The target was the UPF0102 protein SAMN04515692_1176, from Actinomycetes.

Target sequence: MALKDELGRRGEQVAADWLQEQGYALIDRNWRCPSGELDLVLRDGCTMVFAEVKTRSSLAFGHPFEAITAEKAARLRRLAAAWCHERGPGSVEVRIDAIAVTDAWTDRPVVEHLKGIV

Starting minibinder: SKELKKLLSKLDKESAKEILKFYEKSKKEYPEKKEILEEALVEMVESAIEGDWDSVDAILAFLKHQFGKEAVKELAEAMKRVKAQQ

Predicted complex (target, then binder):
């Protein structure tokens, strides 16, 4: 496994733990299909939440939640639909969220959560 | 390292110079971290060439943790320059 994949998984673990502390139920993670992958899939009440996780340096790459392009938003929606088709959760509301994790390797990671980025 | 220098030849000279400067300084100050330093920089530059800026930022976060914020400031500026040229 490449180092970048291991570093991304650390950020995803921090995000998953944080969201579970907030009351979300973790349903799936690192789900892959031919057209891409989903980082975290969670349930928040009647809503199925698809969370995109970014491990951040906070050093210089602009705003943590710089605008998601229309192309990326459409891709995430297609992946969420594919997941729902495969897993059959029934009639649920769908939400795409973004999570930024800073200081992922420390005892005090910083988690920023933006709900409904698309 | 031979692999790192090969990848750096694909970047503009100023950015490549800053990345190599960070590598040589960090290797001298923390020789016990040479292998992970090389692996991180190789993967970071590969990711930058591929346009995978999320991976670049994750690796920068790792390097910041390993070597400190001040040590990686110029490296981060170099990666911003590479991104801006794409």
């Amino acid at each position: 496994m490449a180092l970048k994949d291991e570093l991304g998984r650390r950020g995803e673990q921090v995000a998953a733990d944080w969201l579970q502390e907030q009351g979300y139920a973790l349903i799936d993670r690192n789900w892959r299909c031919p057209s891409g992958e989903l980082d975290l899939v969670l349930r928040d009440g009647c809503t199925m939440v698809f969370a995109e996780v970014k491990t951040r340096s906070s050093l210089a790459f602009g705003h943590p939640f710089e605008a998601i392009t229309a192309e990326k938003a459409a891709r995430l929606r297609r992946l969420a639909a594919a997941w729902c088709h495969e897993r059959g959760p029934g009639s649920v509301e769908v939400r795409i969220d973004a999570i930024a994790v800073t200081d992922a390797w420390t005892d005090r990671p910083v988690v920023e959560h933006l709900k409904g980025i698309v | 390292s031979k692999e790192l220098k090969k990848l750096l030849s694909k970047l503009d000279k100023e950015s490549a110079k800053e990345i190599l400067k960070f590598y040589e300084k960090s290797k001298k100050e923390y020789p016990e971290k040479k292998e992970i330093l090389e692996e991180a920089l190789v993967e970071m530059v590969e990711s930058a060439i591929e346009g995978d800026w999320d991976s670049v930022d994750a690796i920068l976060a790792f390097l910041k943790h390993q070597f400190g914020k001040e040590a990686v400031k110029e490296l981060a500026e170099a990666m911003k320059r590479v991104k801006a040229q794409q």

All structures here were computed, and each outcome reflects how a prediction model rated the interface, with nothing measured.

## Round 1: I59→K

In the binder's helix 4, I59 rested against target K4 and L7. The edit I59→K scored far below the starting design, and the binder could no longer be placed reliably. A positive charge probably suited neither the greasy leucine nor the neighboring lysine.

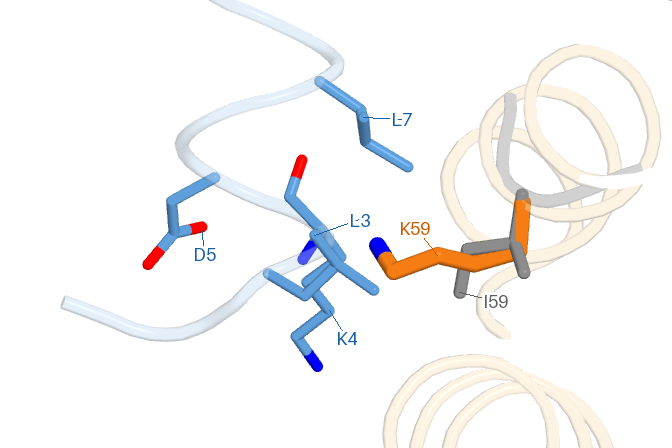
I59→K laid onto the earlier pose near target K4 and L7, with the old side chain gray, the new one orange and target residues blue. Dashes in these pictures mark polar contacts in a single prediction; a bond that most other predictions lack is treated as absent in the text.

## Round 2: D54→L

D54→L removed a helix 4 aspartate that formed salt bridges with target K54 and K72. It was computed to be highly unfavorable, with no dependable binding position. Leucine is similar in size but uncharged, so the lost pairing with the lysines was the likely cause.

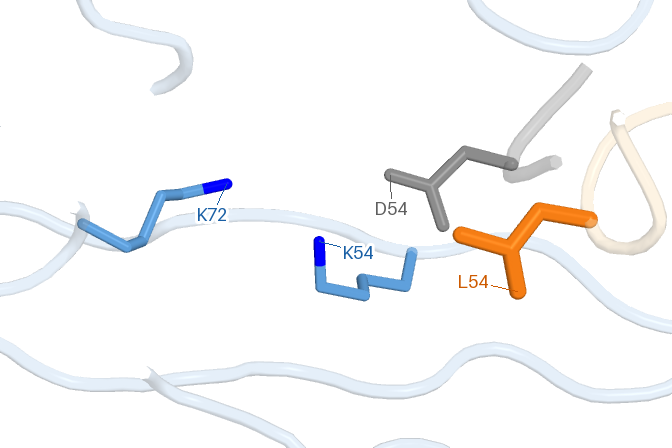
D54→L beside target K54 and K72.

## Round 3: A58→Y

Binder A58, on helix 4, touched target T55. With A58→Y, the design came out far behind in the prediction. No convincing complex emerged, perhaps because the rigid ring was too large for the space.

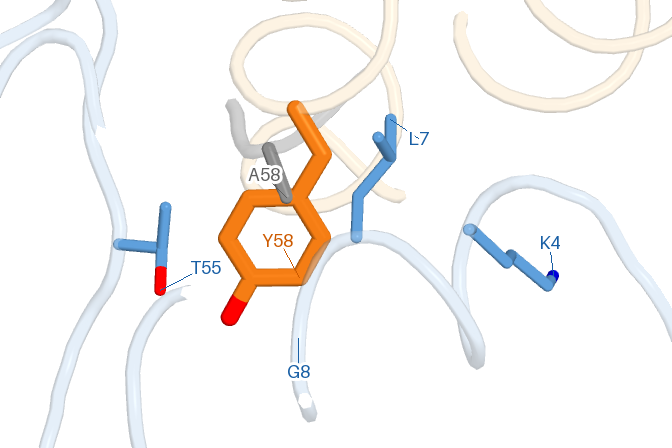
A58→Y among target K4, L7, G8 and T55.

## Round 4: A61→M and F62→Y

A61→M and F62→Y changed two helix 4 neighbors, the first touching target S57 and W105, the second target L7 and W105. The pair was greatly inferior by the score and left the binder's placement uncertain. Either methionine's length or a buried tyrosine hydroxyl could have been responsible.

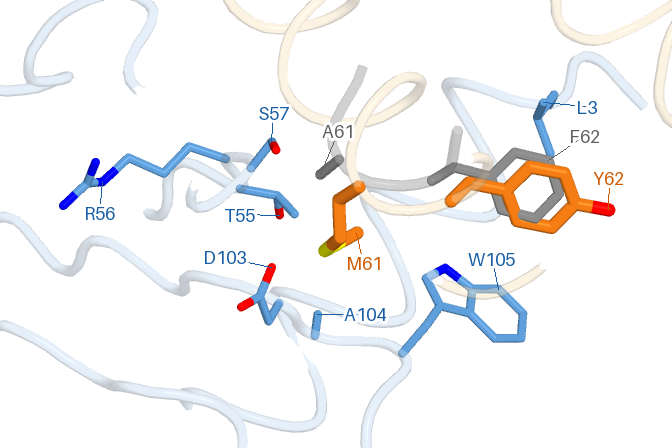
A61→M and F62→Y near target S57, D103 and W105.

## Round 5: A58→I

A58→I gave the alanine facing target T55 a branched, nonpolar replacement. This variant scored above the start and became the working design.

The isoleucine lay against target L7 and G8, apparently filling space that alanine left empty and tyrosine overfilled. Elsewhere, binder D52 gained a salt bridge to target K4 and binder L60 reached target S57 and L59, while binder I59 and A61 lost touch with target L7 and W105, respectively.

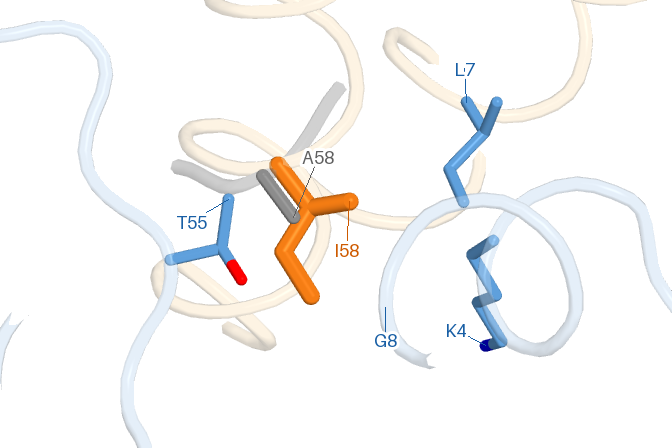
A58→I with target K4, L7, G8 and T55.

## Round 6: K64→M

Binder K64, on helix 4, hydrogen-bonded to the target's S57 backbone and to S58, and paired with target D103. K64→M came out behind in the prediction. Methionine leaned on target L59 but made none of those polar contacts, which seemed a poor trade.

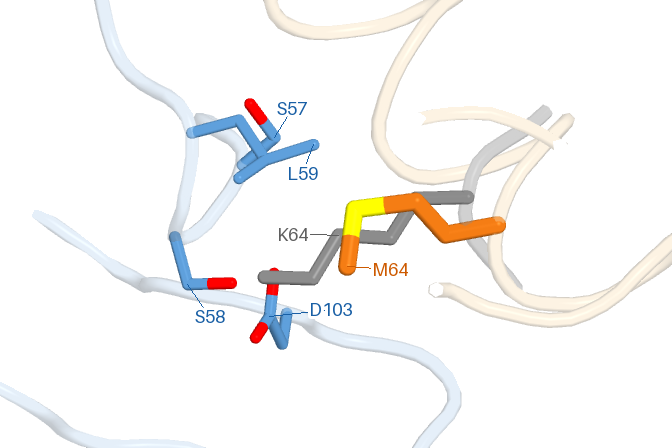
K64→M alongside target S57, S58, L59 and D103.

## Round 7: A61→Y

A61→Y put an aromatic ring where a binder alanine touched target S57. The result scored far below the working design and had no trustworthy docked arrangement. The ring may have crowded the target's loops.

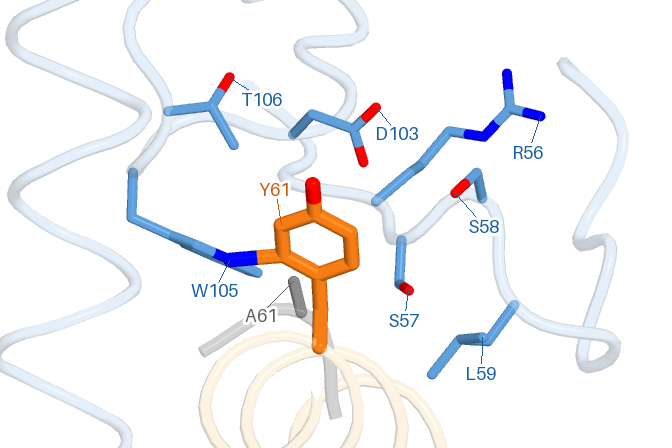
A61→Y near target S57, D103 and W105.

## Round 8: D57→E and K69→R

D57→E lengthened a helix 4 residue that formed a salt bridge with target R56, hydrogen-bonded to target S57 and touched target F61. K69→R changed a helix 5 lysine that by now had no steady partner. Together they were superior by the score, and both entered the working design.

The glutamate gave up target R56, kept S57 and F61, and added a hydrogen bond to the F61 backbone. The arginine bonded to target S58 and lay against target L59, while binder I58 picked up target T55. Longer reach plausibly helped, though neither edit was tested alone.

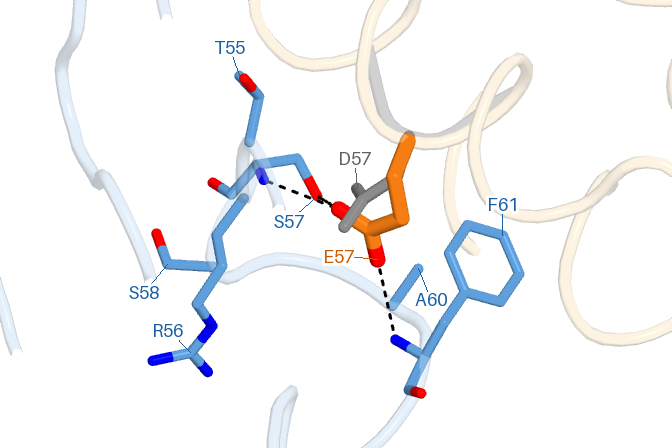
D57→E beside target R56, S57 and F61.

## Round 9: K64→Y

K64→Y replaced the binder lysine that engaged target S57, S58, L59 and D103. The edit was computed to be strongly unfavorable. Tyrosine merely rested against target D103, and binder E57 lost a hydrogen bond to target S57. As with methionine, the missing charged tip probably mattered.

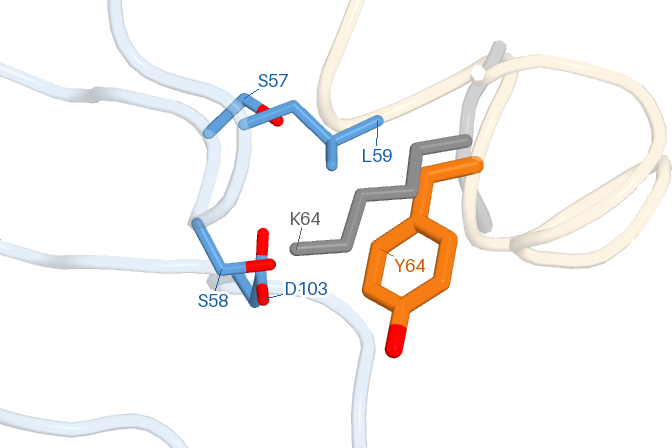
K64→Y with target S57, S58, L59 and D103.

## Round 10: A61→F

The binder alanine next to target S57 changed again, through A61→F. This variant was far inferior by the score, with no reliable fit to the target. Phenylalanine lacks tyrosine's hydroxyl, so bulk looked like their shared problem.

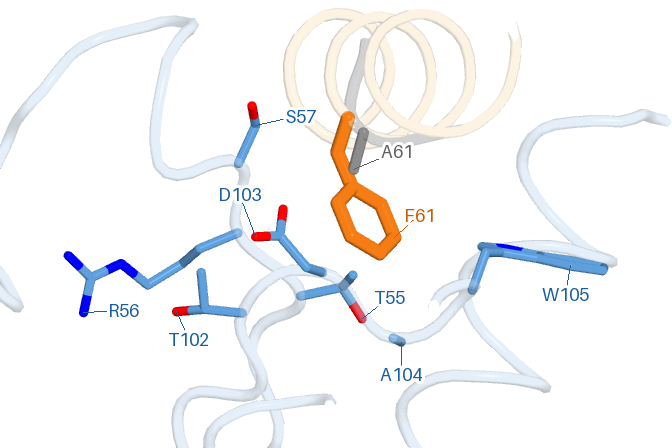
A61→F among target T55, S57, D103 and W105.

## Round 11: E43→H and R69→I

E43→H altered a helix 3 glutamate that touched target A2 and L3 and hydrogen-bonded to the backbone of target L3 and K4. R69→I removed the arginine contacting target S58 and L59. The combination came out far behind in the prediction.

Histidine still touched target L3, and isoleucine target L59, but both positions lost their hydrogen bonds. Either loss could have hurt, and glutamate in particular suits the exposed backbone NH groups at the start of a helix.

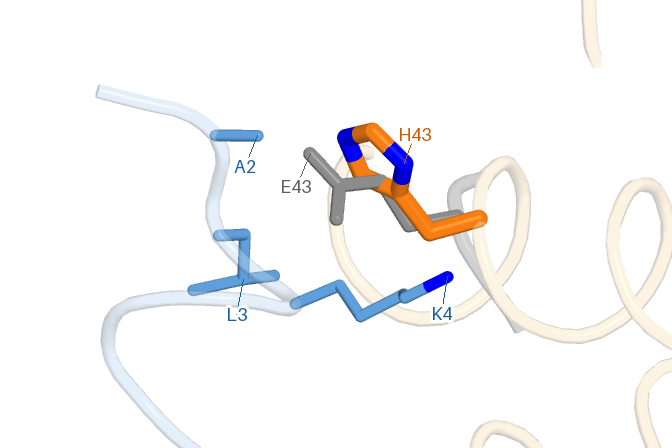
E43→H next to target A2, L3 and K4.

## Round 12: K64→F and A76→I

K64→F removed the lysine bonded to target S57, S58 and D103, while A76→I enlarged a helix 5 contact with target L59. The variant scored far below the working design and could not be docked with confidence. Losing the lysine may have been enough, leaving the isoleucine's effect unknown.

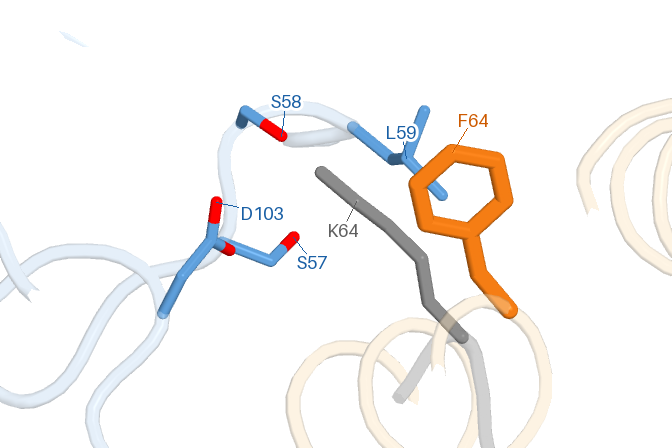
K64→F near target S57, S58, L59 and D103.

## Round 13: V56→F

On helix 4, binder V56 sat against target F61. V56→F scored about level with the working design and was not kept. The new ring touched the same partner while binder M79 lost contact with it, so one nonpolar contact may simply have replaced another.

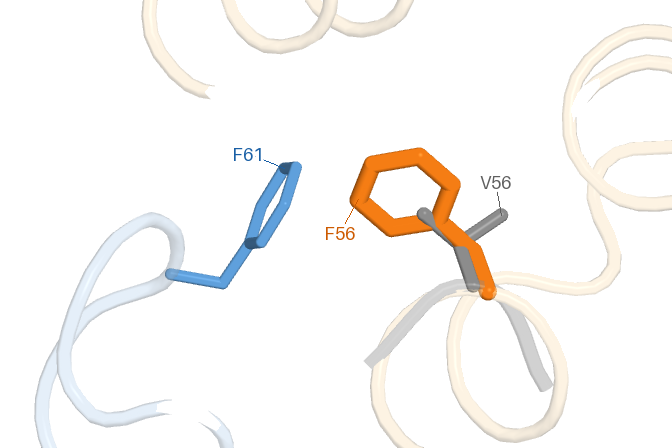
V56→F beside target F61.

## Round 14: F62→S and R69→A

F62→S shrank the side chain lying against target L7 and W105, and R69→A shrank the one reaching target S58 and L59. These edits were computed to be very unfavorable, and the binding position became uncertain. Lost hydrophobic packing, a lost hydrogen bond or both could explain it.

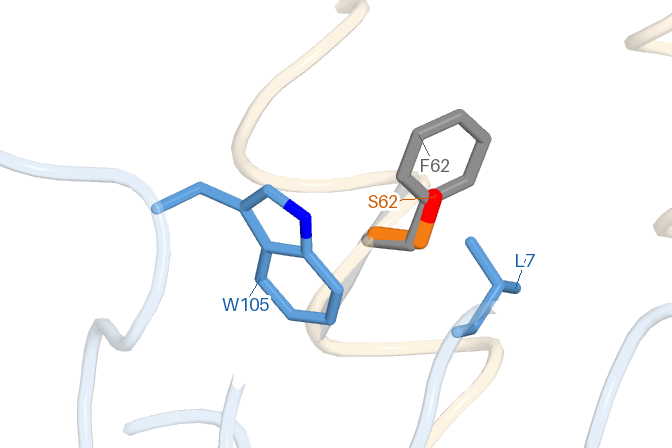
F62→S with target L7 and W105.

## Round 15: D54→M and F62→L

D54→M replaced the aspartate paired with target K54, and F62→L replaced the ring against target L7 and W105. By the score, the result was much inferior, and no credible complex formed. The lost charge echoed round 2, so the leucine could not be judged separately.

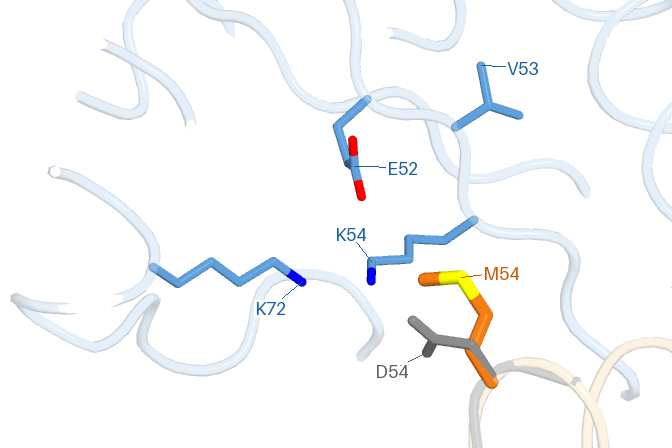
D54→M laid onto the earlier pose, near target K54 and K72.

## Round 16: A61→D

A61→D introduced a short acid where the binder's alanine touched only target S57. It came out ahead in the prediction and joined the working design.

The aspartate nestled against target T55, S57 and D103 and hydrogen-bonded to the backbone of target D103 and A104. Those bonds apparently outweighed repulsion from the nearby D103 side chain. Binder D54 also gained a salt bridge to target R56, although binder K64 lost its bond to target S58 and binder M79 left target F61.

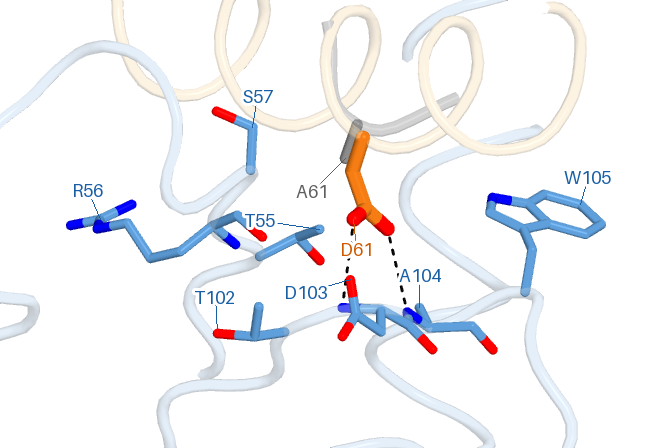
A61→D among target T55, S57, D103 and A104.

## Round 17: D61→E

D61→E added one carbon to the binder aspartate that held the backbone of target D103 and A104. It scored far below the working design. Glutamate bonded instead to target S57 and the S58 backbone, yet stayed near the negative charge of target D103. It seemed to keep the repulsion while losing the bonds that had offset it.

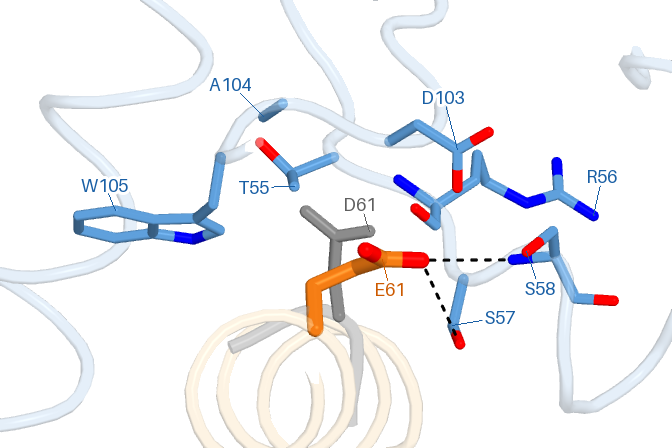
D61→E near target S57, S58, D103 and A104.

## Round 18: I58→P and D61→S

I58→P changed the residue against target L7, G8 and T55, while D61→S changed the one bonded to target D103 and A104. The pair was computed to be markedly unfavorable.

Proline lost target G8 and may have strained helix 4. Serine hydrogen-bonded to target D103 but missed the backbone, and binder D52 and D54 lost salt bridges to target K4 and R56, respectively. Either edit could have driven the drop.

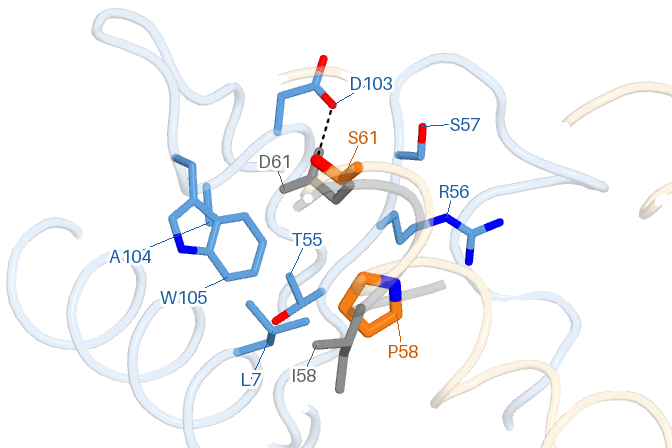
I58→P and D61→S with target L7, T55, S57 and D103.

## The final design

The best design came from round 16 and carried D57→E, A58→I, A61→D and K69→R. It scored far above the start, with a confidently predicted interface.

Final sequence: SKELKKLLSKLDKESAKEILKFYEKSKKEYPEKKEILEEALVEMVESAIEGDWDSVEIILDFLKHQFGREAVKELAEAMKRVKAQQ

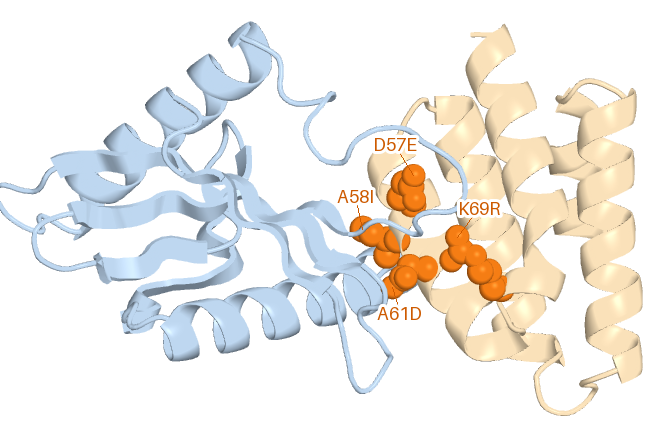
The final complex, with the target pale blue, the binder pale orange and side chains that differ from the start as orange spheres.

## What this target wants

The predictions favored a binder whose helix 4 carried most of the interface, with closely fitted polar side chains. These were an acid at 54 facing target K54 and R56, aspartate at 61 for the backbone of target D103 and A104, and lysine at 64 linking target S57 and D103. Nonpolar packing came from isoleucine at 58 against target L7 and G8, isoleucine at 59 along target K4, and valine or phenylalanine at 56 against target F61.

Paired edits gave less direct support for binder E43 at the start of the target's first helix, binder F62 against target L7 and W105, and binder E57 and R69 along the target's S57 to F61 loop.

The predictions disfavored tyrosine at binder position 58, lysine at 59, aromatic rings at 61, and uncharged replacements at 54 or 64. Length mattered as well as charge: at 61, even glutamate in place of aspartate sharply weakened predicted binding.